# A nanobody against a DUF2849 protein

The target is a small DUF2849 domain-containing protein from Alphaproteobacteria. The site studied here is a patchwork of loops, helix and strand, rich in polar and charged side chains. Structures and outcomes alike were computed, so nothing said here about binding rests on experiment.

Target sequence: MALKIITANKVKNGAVVYLSAEKWSERINDSAVSSSEKEEKKLEEKAKKSVETQVVIDPYLIEVIQKNGNIVPTRYRELIRAKGPTTDPKLKKNN

Starting nanobody: QVQLVESGGGLVQPGRSLRLSCAASGYSVSSRNTAWYRQAPGKQRELVASISFLGLTNYADSVKGRFTISRDNGKNTVYLQMNSLKPEDTAVYYCNVIGNDYWGQGTQVTVSS

Predicted structure:
């Protein structure tokens, strides 16, 4: 079975987040990684509860691989999503 | 960056115990499925024990009842407690996240009189 993680958006601020064992993290490498149908179902149950309590919206599973211990989405759109909105750090100016 | 460091190996007499440690950084052990593997000279690397992010454990038949995998989320470390060691347990032991493509140096365990 392929390795899978859950991604969503935080209700509070729209941030791209990933489900860890206990909470949602902006760091993809914190993700809980499912390698079985049982683990996948457990992640989906946790995500559903997070929608019901208005922590996140639009949770879904994505397929990943691991390279040098780093979690890497197999689909390009998810790879770009994991890196955030910018392809040039200089465009992320003052806040 | 993700790093896993194995330690705790050594030379011990049959029947004795060792505890191996796998210290992780760059991610949380509570989120990944971690396993201990071993490789004896001239043999293929084999799975010894695993612990899922749910805390579910699995063991190779050859070590059931003698080895225990566990984790300490506060120390971000996975352990392999090896009791009743036999000469057949002599190997280099590696820890890794299940499905990862990189292997560290491992830690040598030698069980000999």
């Amino acid at each position: 079975m392929a390795l899978k993680i859950i991604t969503a958006n935080k209700v509070k601020n729209g941030a791209v987040v990933y489900l860890s064992a206990e909470k949602w993290s902006e760091r993809i490498n914190d993700s809980a990684v499912s390698s079985s149908e049982k683990e996948e179902k457990k992640l989906e149950e946790k995500a559903k509860k997070s929608v019901e309590t208005q922590v996140v919206i639009d949770p879904y599973l994505i397929e990943v691989i691991q390279k040098n211990g780093n979690i890497v989405p197999t689909r390009y759109r998810e790879l770009i999503r994991a890196k955030g909105p910018t392809t040039d750090p200089k465009l992320k100016k003052n806040n | 960056q993700v790093q896993l460091v194995e330690s705790g190996g050594g030379l011990v007499q049959p029947g004795r115990s060792l505890r191996l440690s796998c210290a992780a950084s760059g991610y949380s052990v509570s989120s990944r499925n971690t396993a201990w593997y071993r490789q004896a000279p001239g043999k293929q690397r084999e799975l010894v024990a695993s612990i899922s992010f749910l805390g579910l454990t699995n063991y190779a038949d050859s070590v059931k009842g003698r080895f225990t995998i566990s984790r300490d989320n506060g120390k971000n470390t996975v352990y392999l407690q090896m009791n009743s060691l036999k000469p057949e347990d002599t190997a280099v032991y590696y820890c890794n996240v299940i499905g990862n493509d990189y292997w560290g140096q491992g830690t040598q365990v030698t069980v000999s009189s």

Residues are numbered sequentially along each chain, not by an antibody scheme, and every mutation is in the nanobody. At the start, CDR1 lay along target residues 29–35, CDR2 met the helix bearing K38, E39, K42 and L43, and CDR3 ran beside target residues 66–69.

## Where CDR1 and CDR2 meet the target

The first variant was Y27F/R32A/N33T/F53L. Y27 had grazed target N29, N33 had hydrogen-bonded to target S35 and E39, and F53 had rested on target A32, V33, E39 and L43. R32 had hydrogen-bonded to the target's Q66 and the backbone of N29 and G69, while lying against V33 and I71. The variant ranked worse than the start and had no reliable docked position. Losing the polar contacts of R32 and N33 was a plausible cause.

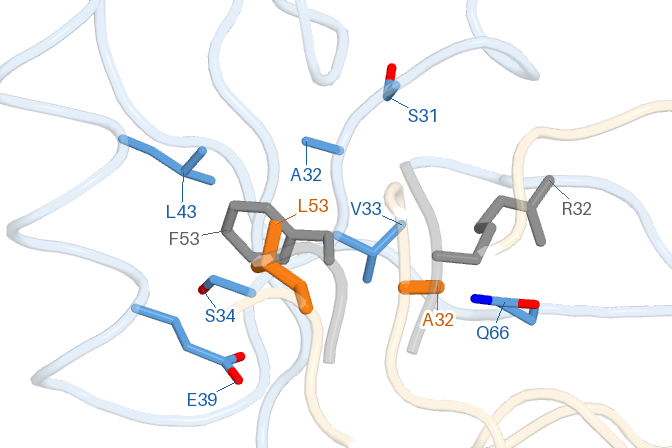
F53L and R32A near target A32, V33, E39, L43 and Q66, with old side chains gray, new ones orange and target residues blue. Throughout, dashed lines are the polar contacts of just the one model drawn; only those that persist from model to model count as bonds in the text.

S31A/S52R/F53L/V97I was also made from the start. S31 had hydrogen-bonded to the backbone of target D30 and V33, F53 held the contacts just described, and S52 and V97 only brushed target E39 and Q66, respectively. This variant ranked far better and became the best design so far. A31 kept the backbone bond to target V33 and packed against target A32. R52 reached target S35 with a hydrogen bond and E39 with a salt bridge, L53 retained all of the phenylalanine's partners except V33, and I97 remained peripheral. Hydrogen bonds from N33 to target E39 and from N100 to target N68 disappeared. Charge pairing and a closer fit may both have helped, but no one mutation could be credited.

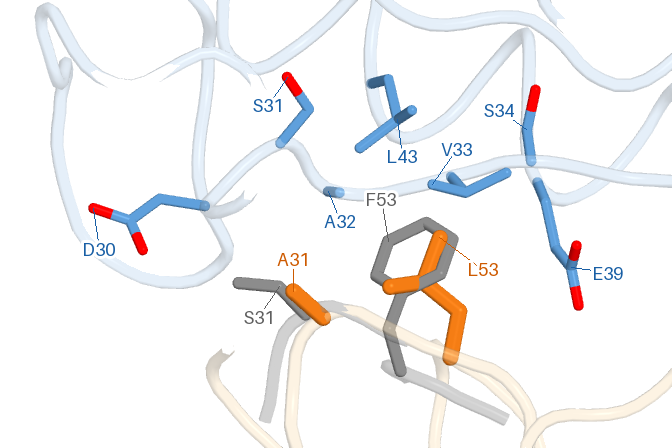
F53L and S31A beside target residues 30–34, E39 and L43.

## Along the target's loops and strand

I98L altered a CDR3 residue whose backbone hydrogen-bonded to target Q66. It scored below the best design so far. The bond persisted, so the contacts did not explain the decline.

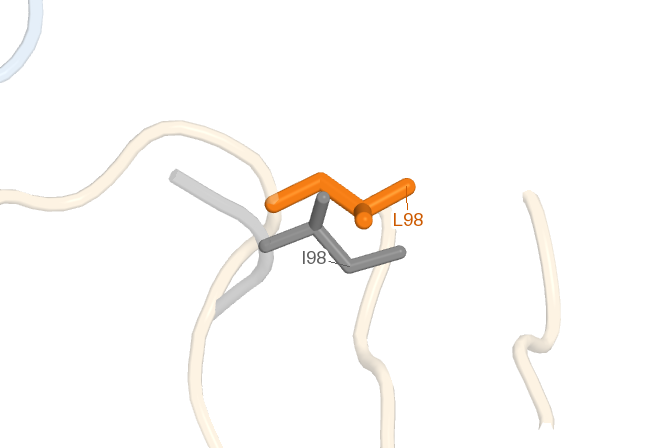
I98L, with no target residue near enough to be drawn.

In Y27I/S30D/R32K/R52E, the old Y27 had lightly touched target N29 and D30, and S30 target A21. R32 had bridged target residues 29–33 and 66–71, and R52 had bonded to target S35 and E39. The combination ranked worse. I27 and D30 settled against target N29 and A21, and CDR1 gained backbone bonds to N29. However, K32 touched only target N29, S31 and V33, I98 lost its bond to target Q66, and E52 put a negative charge near target E39. Repulsion and the broken bridge probably outweighed the gains, since lysine keeps arginine's charge but cannot spread hydrogen bonds as widely.

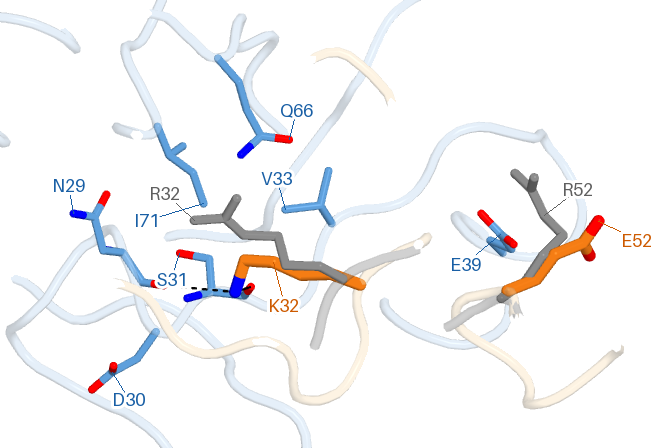
R32K and R52E among target N29, S31, V33, E39, Q66 and I71.

A31F/N100I replaced the alanine that sat against target A32 and V33 and the asparagine bonded to the backbone of target G69. It scored far below the best design so far, and its placement became uncertain. A phenyl ring may have crowded the close backbone pairing at position 31, and isoleucine has no side-chain group for hydrogen bonding.

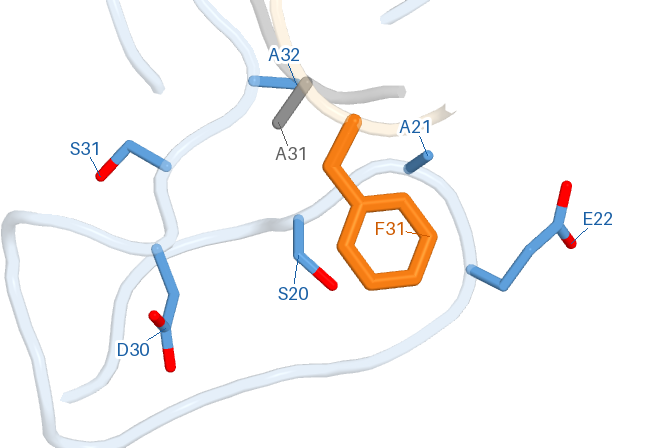
A31F beside target residues 20–22 and 30–32.

I97Y changed a residue that just reached target Q66 and G69. On its own it ranked far worse, leaving no dependable model of the complex. Sparse contacts evidently did not mean spare room, and the aromatic ring was probably too large.

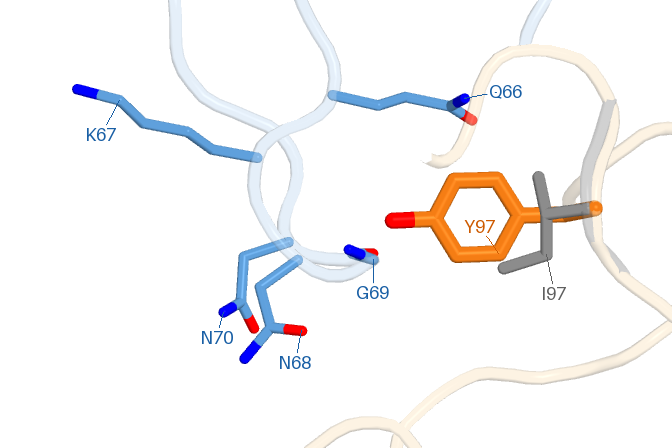
I97Y, laid onto the earlier design's pose, beside target residues 66–70.

## Across the width of the site

S30N/R32T/L54W/D101K touched all three CDRs. Besides the R32 bridge, it involved S30 at the edge of target A21, L54 against target E39 and K42, and D101 bonded to the backbone of target N68. It ranked far worse, with no convincing binding mode. Threonine was likely too short to stand in for arginine, though the added bulk and reversed charge could also have mattered.

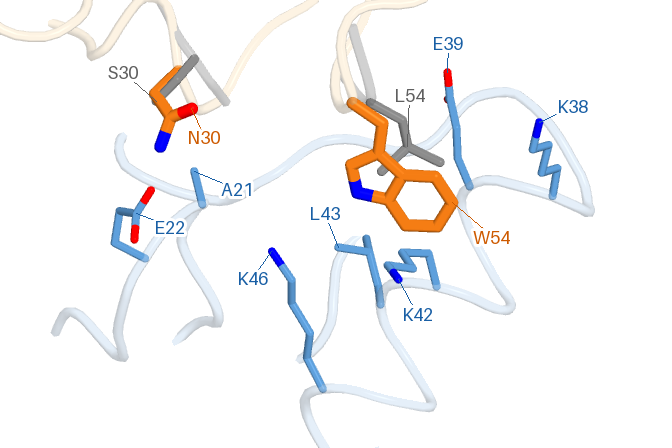
L54W and S30N, laid onto the earlier design's pose, near target A21, K38, E39, K42 and L43.

S30G/R32P/R52W/Y102F replaced both the bridging R32 and R52, the partner of target S35 and E39, along with S30 and Y102, which skimmed target A21 and N68. It too scored far below the best design so far and could not be docked with confidence. Proline offers neither side-chain hydrogen bonds nor a backbone NH, and may have distorted CDR1.

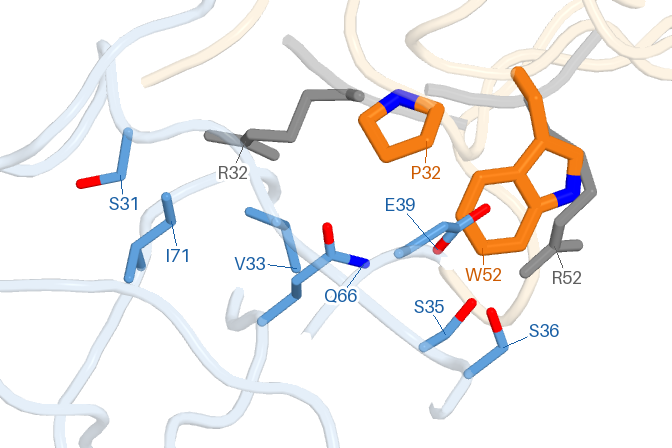
R52W and R32P, laid onto the earlier design's pose, near target V33, S35, E39, Q66 and I71.

R32Q changed only the arginine that contacted target N29, V33, Q66, G69 and I71. The result ranked far worse, and no trustworthy pose emerged. This isolated the importance of R32: a shorter, neutral polar group apparently could not replace a long stem that packs and a guanidinium tip that donates several hydrogen bonds.

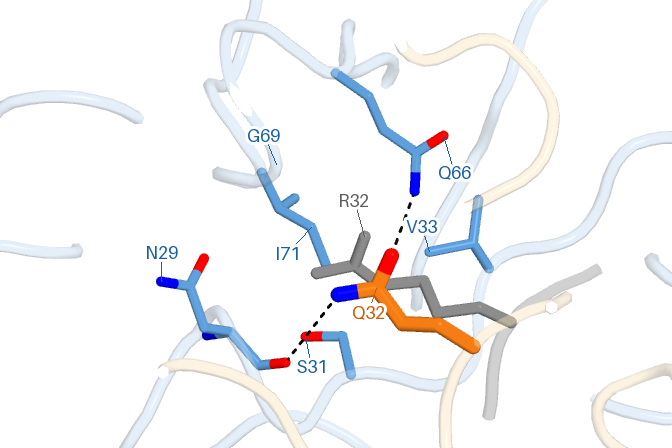
R32Q among target N29, S31, V33, Q66, G69 and I71.

## The helix and its neighboring loops

L56E concerned a CDR2 leucine that had lain against target K38 at the start but now had no lasting contact. The variant ranked better and was carried forward. E56 made no persistent contact either, so the reason was unclear. Glutamate may have suited an exposed position near the lysine-bearing helix.

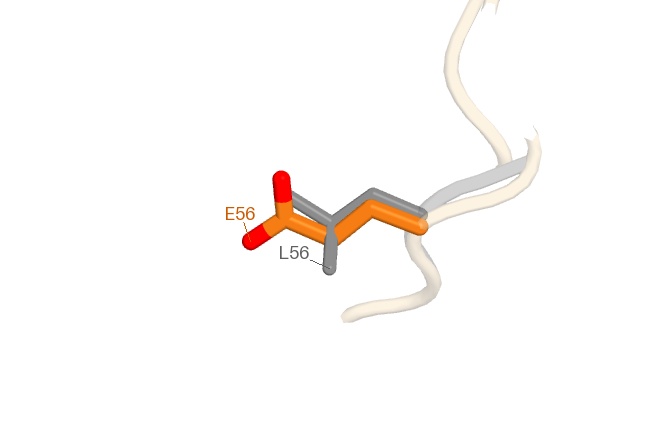
L56E, with no target residue within drawing distance.

Before A31K/L53I/L54F/N100F, A31 adjoined target A32 and V33, L53 lay on target A32, E39 and L43, L54 on target K38, E39 and K42, and N100 bonded to target G69. The variant scored far below the best design so far, without a well-defined pose. As in A31F/N100I, position 31 had grown and N100 had turned hydrophobic, so the two effects remained entangled.

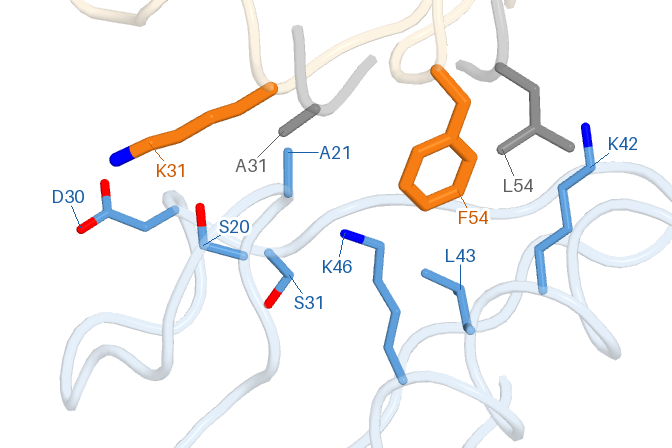
A31K and L54F near target A21, D30, S31, K42, L43 and K46.

G26Y/R52L/I97F/G99A exchanged R52, bonded to target S35 and E39, and three marginal residues: G26 near target N29, I97 near target Q66 and G69, and G99 near Q66. It ranked far worse, and the nanobody shifted on the target. L52 now lay on target V33 and Q66 and A99 on target N29, while Y26 and F97 found no stable partner. R32 lost its bonds to target Q66 and G69, and framework V2 left G69. The ring at position 97 may have contributed, as I97Y suggested.

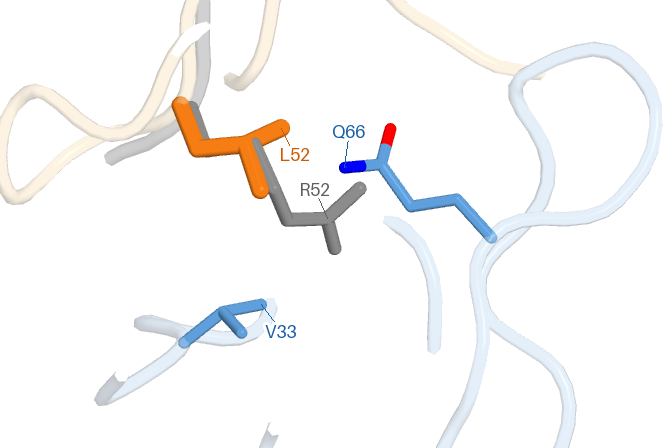
R52L near target V33 and Q66, with the old binder laid onto the new pose.

## Around target Q66 and E39

R32N/Y102R altered the bridging arginine and the tyrosine that grazed target N68. It ranked far worse, with the docking unresolved. Asparagine presumably lacked the necessary reach, and an arginine in CDR3 did not compensate.

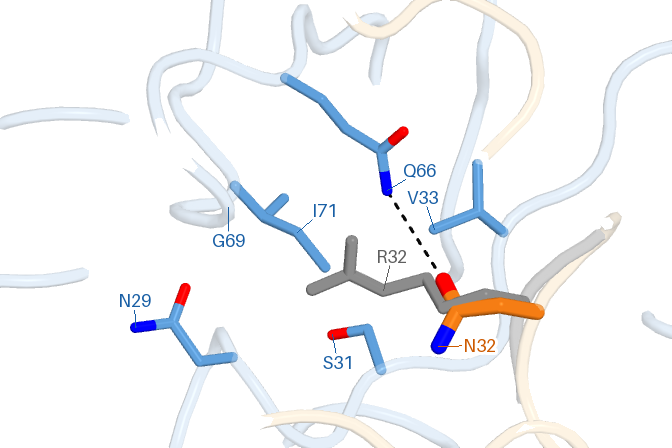
R32N among target N29, S31, V33, Q66, G69 and I71.

I97T/G99Q changed two residues that made only glancing contact with target Q66 and, for I97, G69. It scored above the best design so far and took its place. T97 hydrogen-bonded to target Q66, while Q99 bonded to the backbone of target M1 and packed against target L3. N100 and D101 gained packing on target Q66 and K67, although A31 lost its packing on target A32. Threonine kept a compact, branched shape while adding a hydroxyl, and glutamine extended the interface to the target's N-terminus. Either or both could have produced the gain.

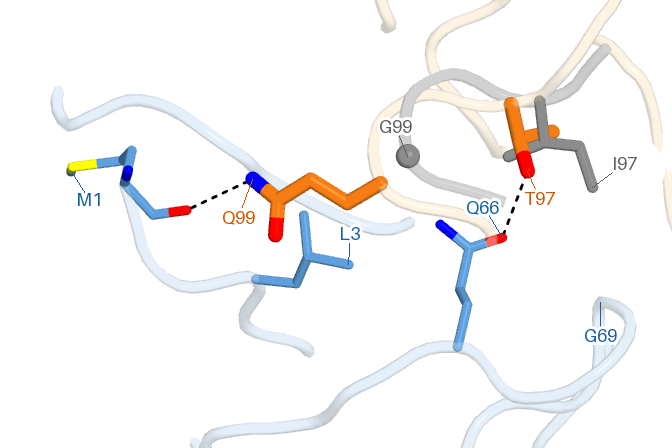
G99Q and I97T beside target M1, L3, Q66 and G69.

R52G removed the side chain bonded to target S35 and E39. The variant ranked about level and was not kept. G52 scarcely touched target E39, but the backbone of L53 gained a hydrogen bond to it, and the negative charge of E56 came close to it. The new bond may have offset the loss. In this design, at least, the salt bridge was dispensable.

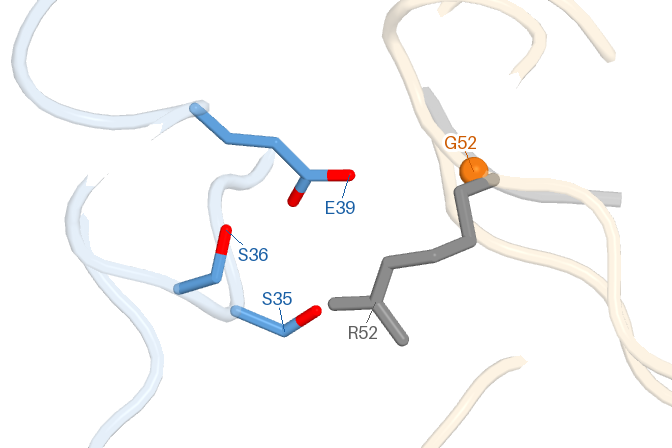
R52G beside target S35, S36 and E39.

Y27D/L54T/T97A/Y102F replaced L54, packed on target K38, E39 and K42, and T97, bonded to target Q66, plus two tyrosines that brushed target N29 and N68. It scored far below the best design so far and yielded no credible pose. Reduced packing on the helix and the missing hydroxyl at position 97 were possible causes, though neither was isolated.

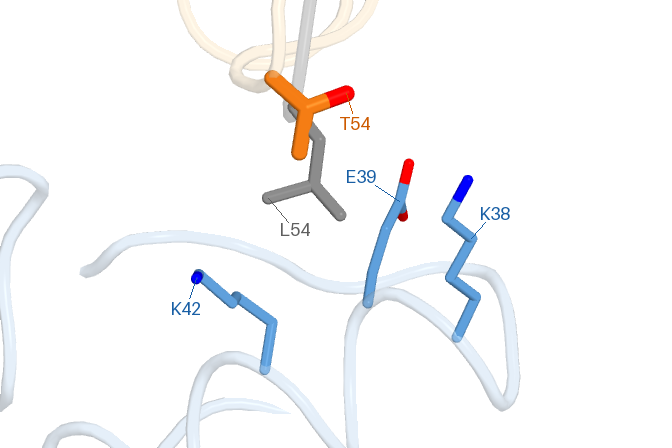
L54T, laid onto the earlier design's pose, beside target K38, E39 and K42.

## What the predictions favor

The best design overall carried S31A/S52R/F53L/L56E/V97T/G99Q. It ranked far better than the start and had a confidently predicted interface, in which E56 formed a salt bridge with target K38 and N33 again bonded to target E39 as well as S35.

Final nanobody: QVQLVESGGGLVQPGRSLRLSCAASGYSVSARNTAWYRQAPGKQRELVASIRLLGETNYADSVKGRFTISRDNGKNTVYLQMNSLKPEDTAVYYCNTIQNDYWGQGTQVTVSS

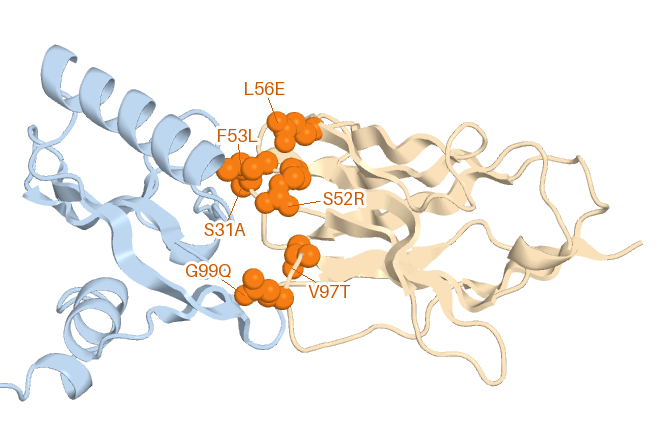
The final complex, with the target pale blue, the nanobody pale orange and side chains that differ from the start as orange spheres.

Above all, the predictions favor arginine at nanobody position 32, linking the target's N29 and V33 to Q66, G69 and I71. Every variant that replaced it fell behind. Beside it they favor a small residue at 31, whose backbone pairs with target V33, and a polar N33 facing target S35 and E39.

Against the helix, the favored design has leucines at 53 and 54 and glutamate at 56. Position 52 accepts arginine or glycine, whereas an acid there risks repelling target E39.

In CDR3, the predictions favor a compact residue at 97, isoleucine over leucine at 98, and polar side chains at 99–101 that can bond to the target's backbone. They argue most clearly against replacing R32 or placing an aromatic ring at 97. Bulk at 31 and hydrophobic residues at 100 also look unfavorable, although these were only tried together.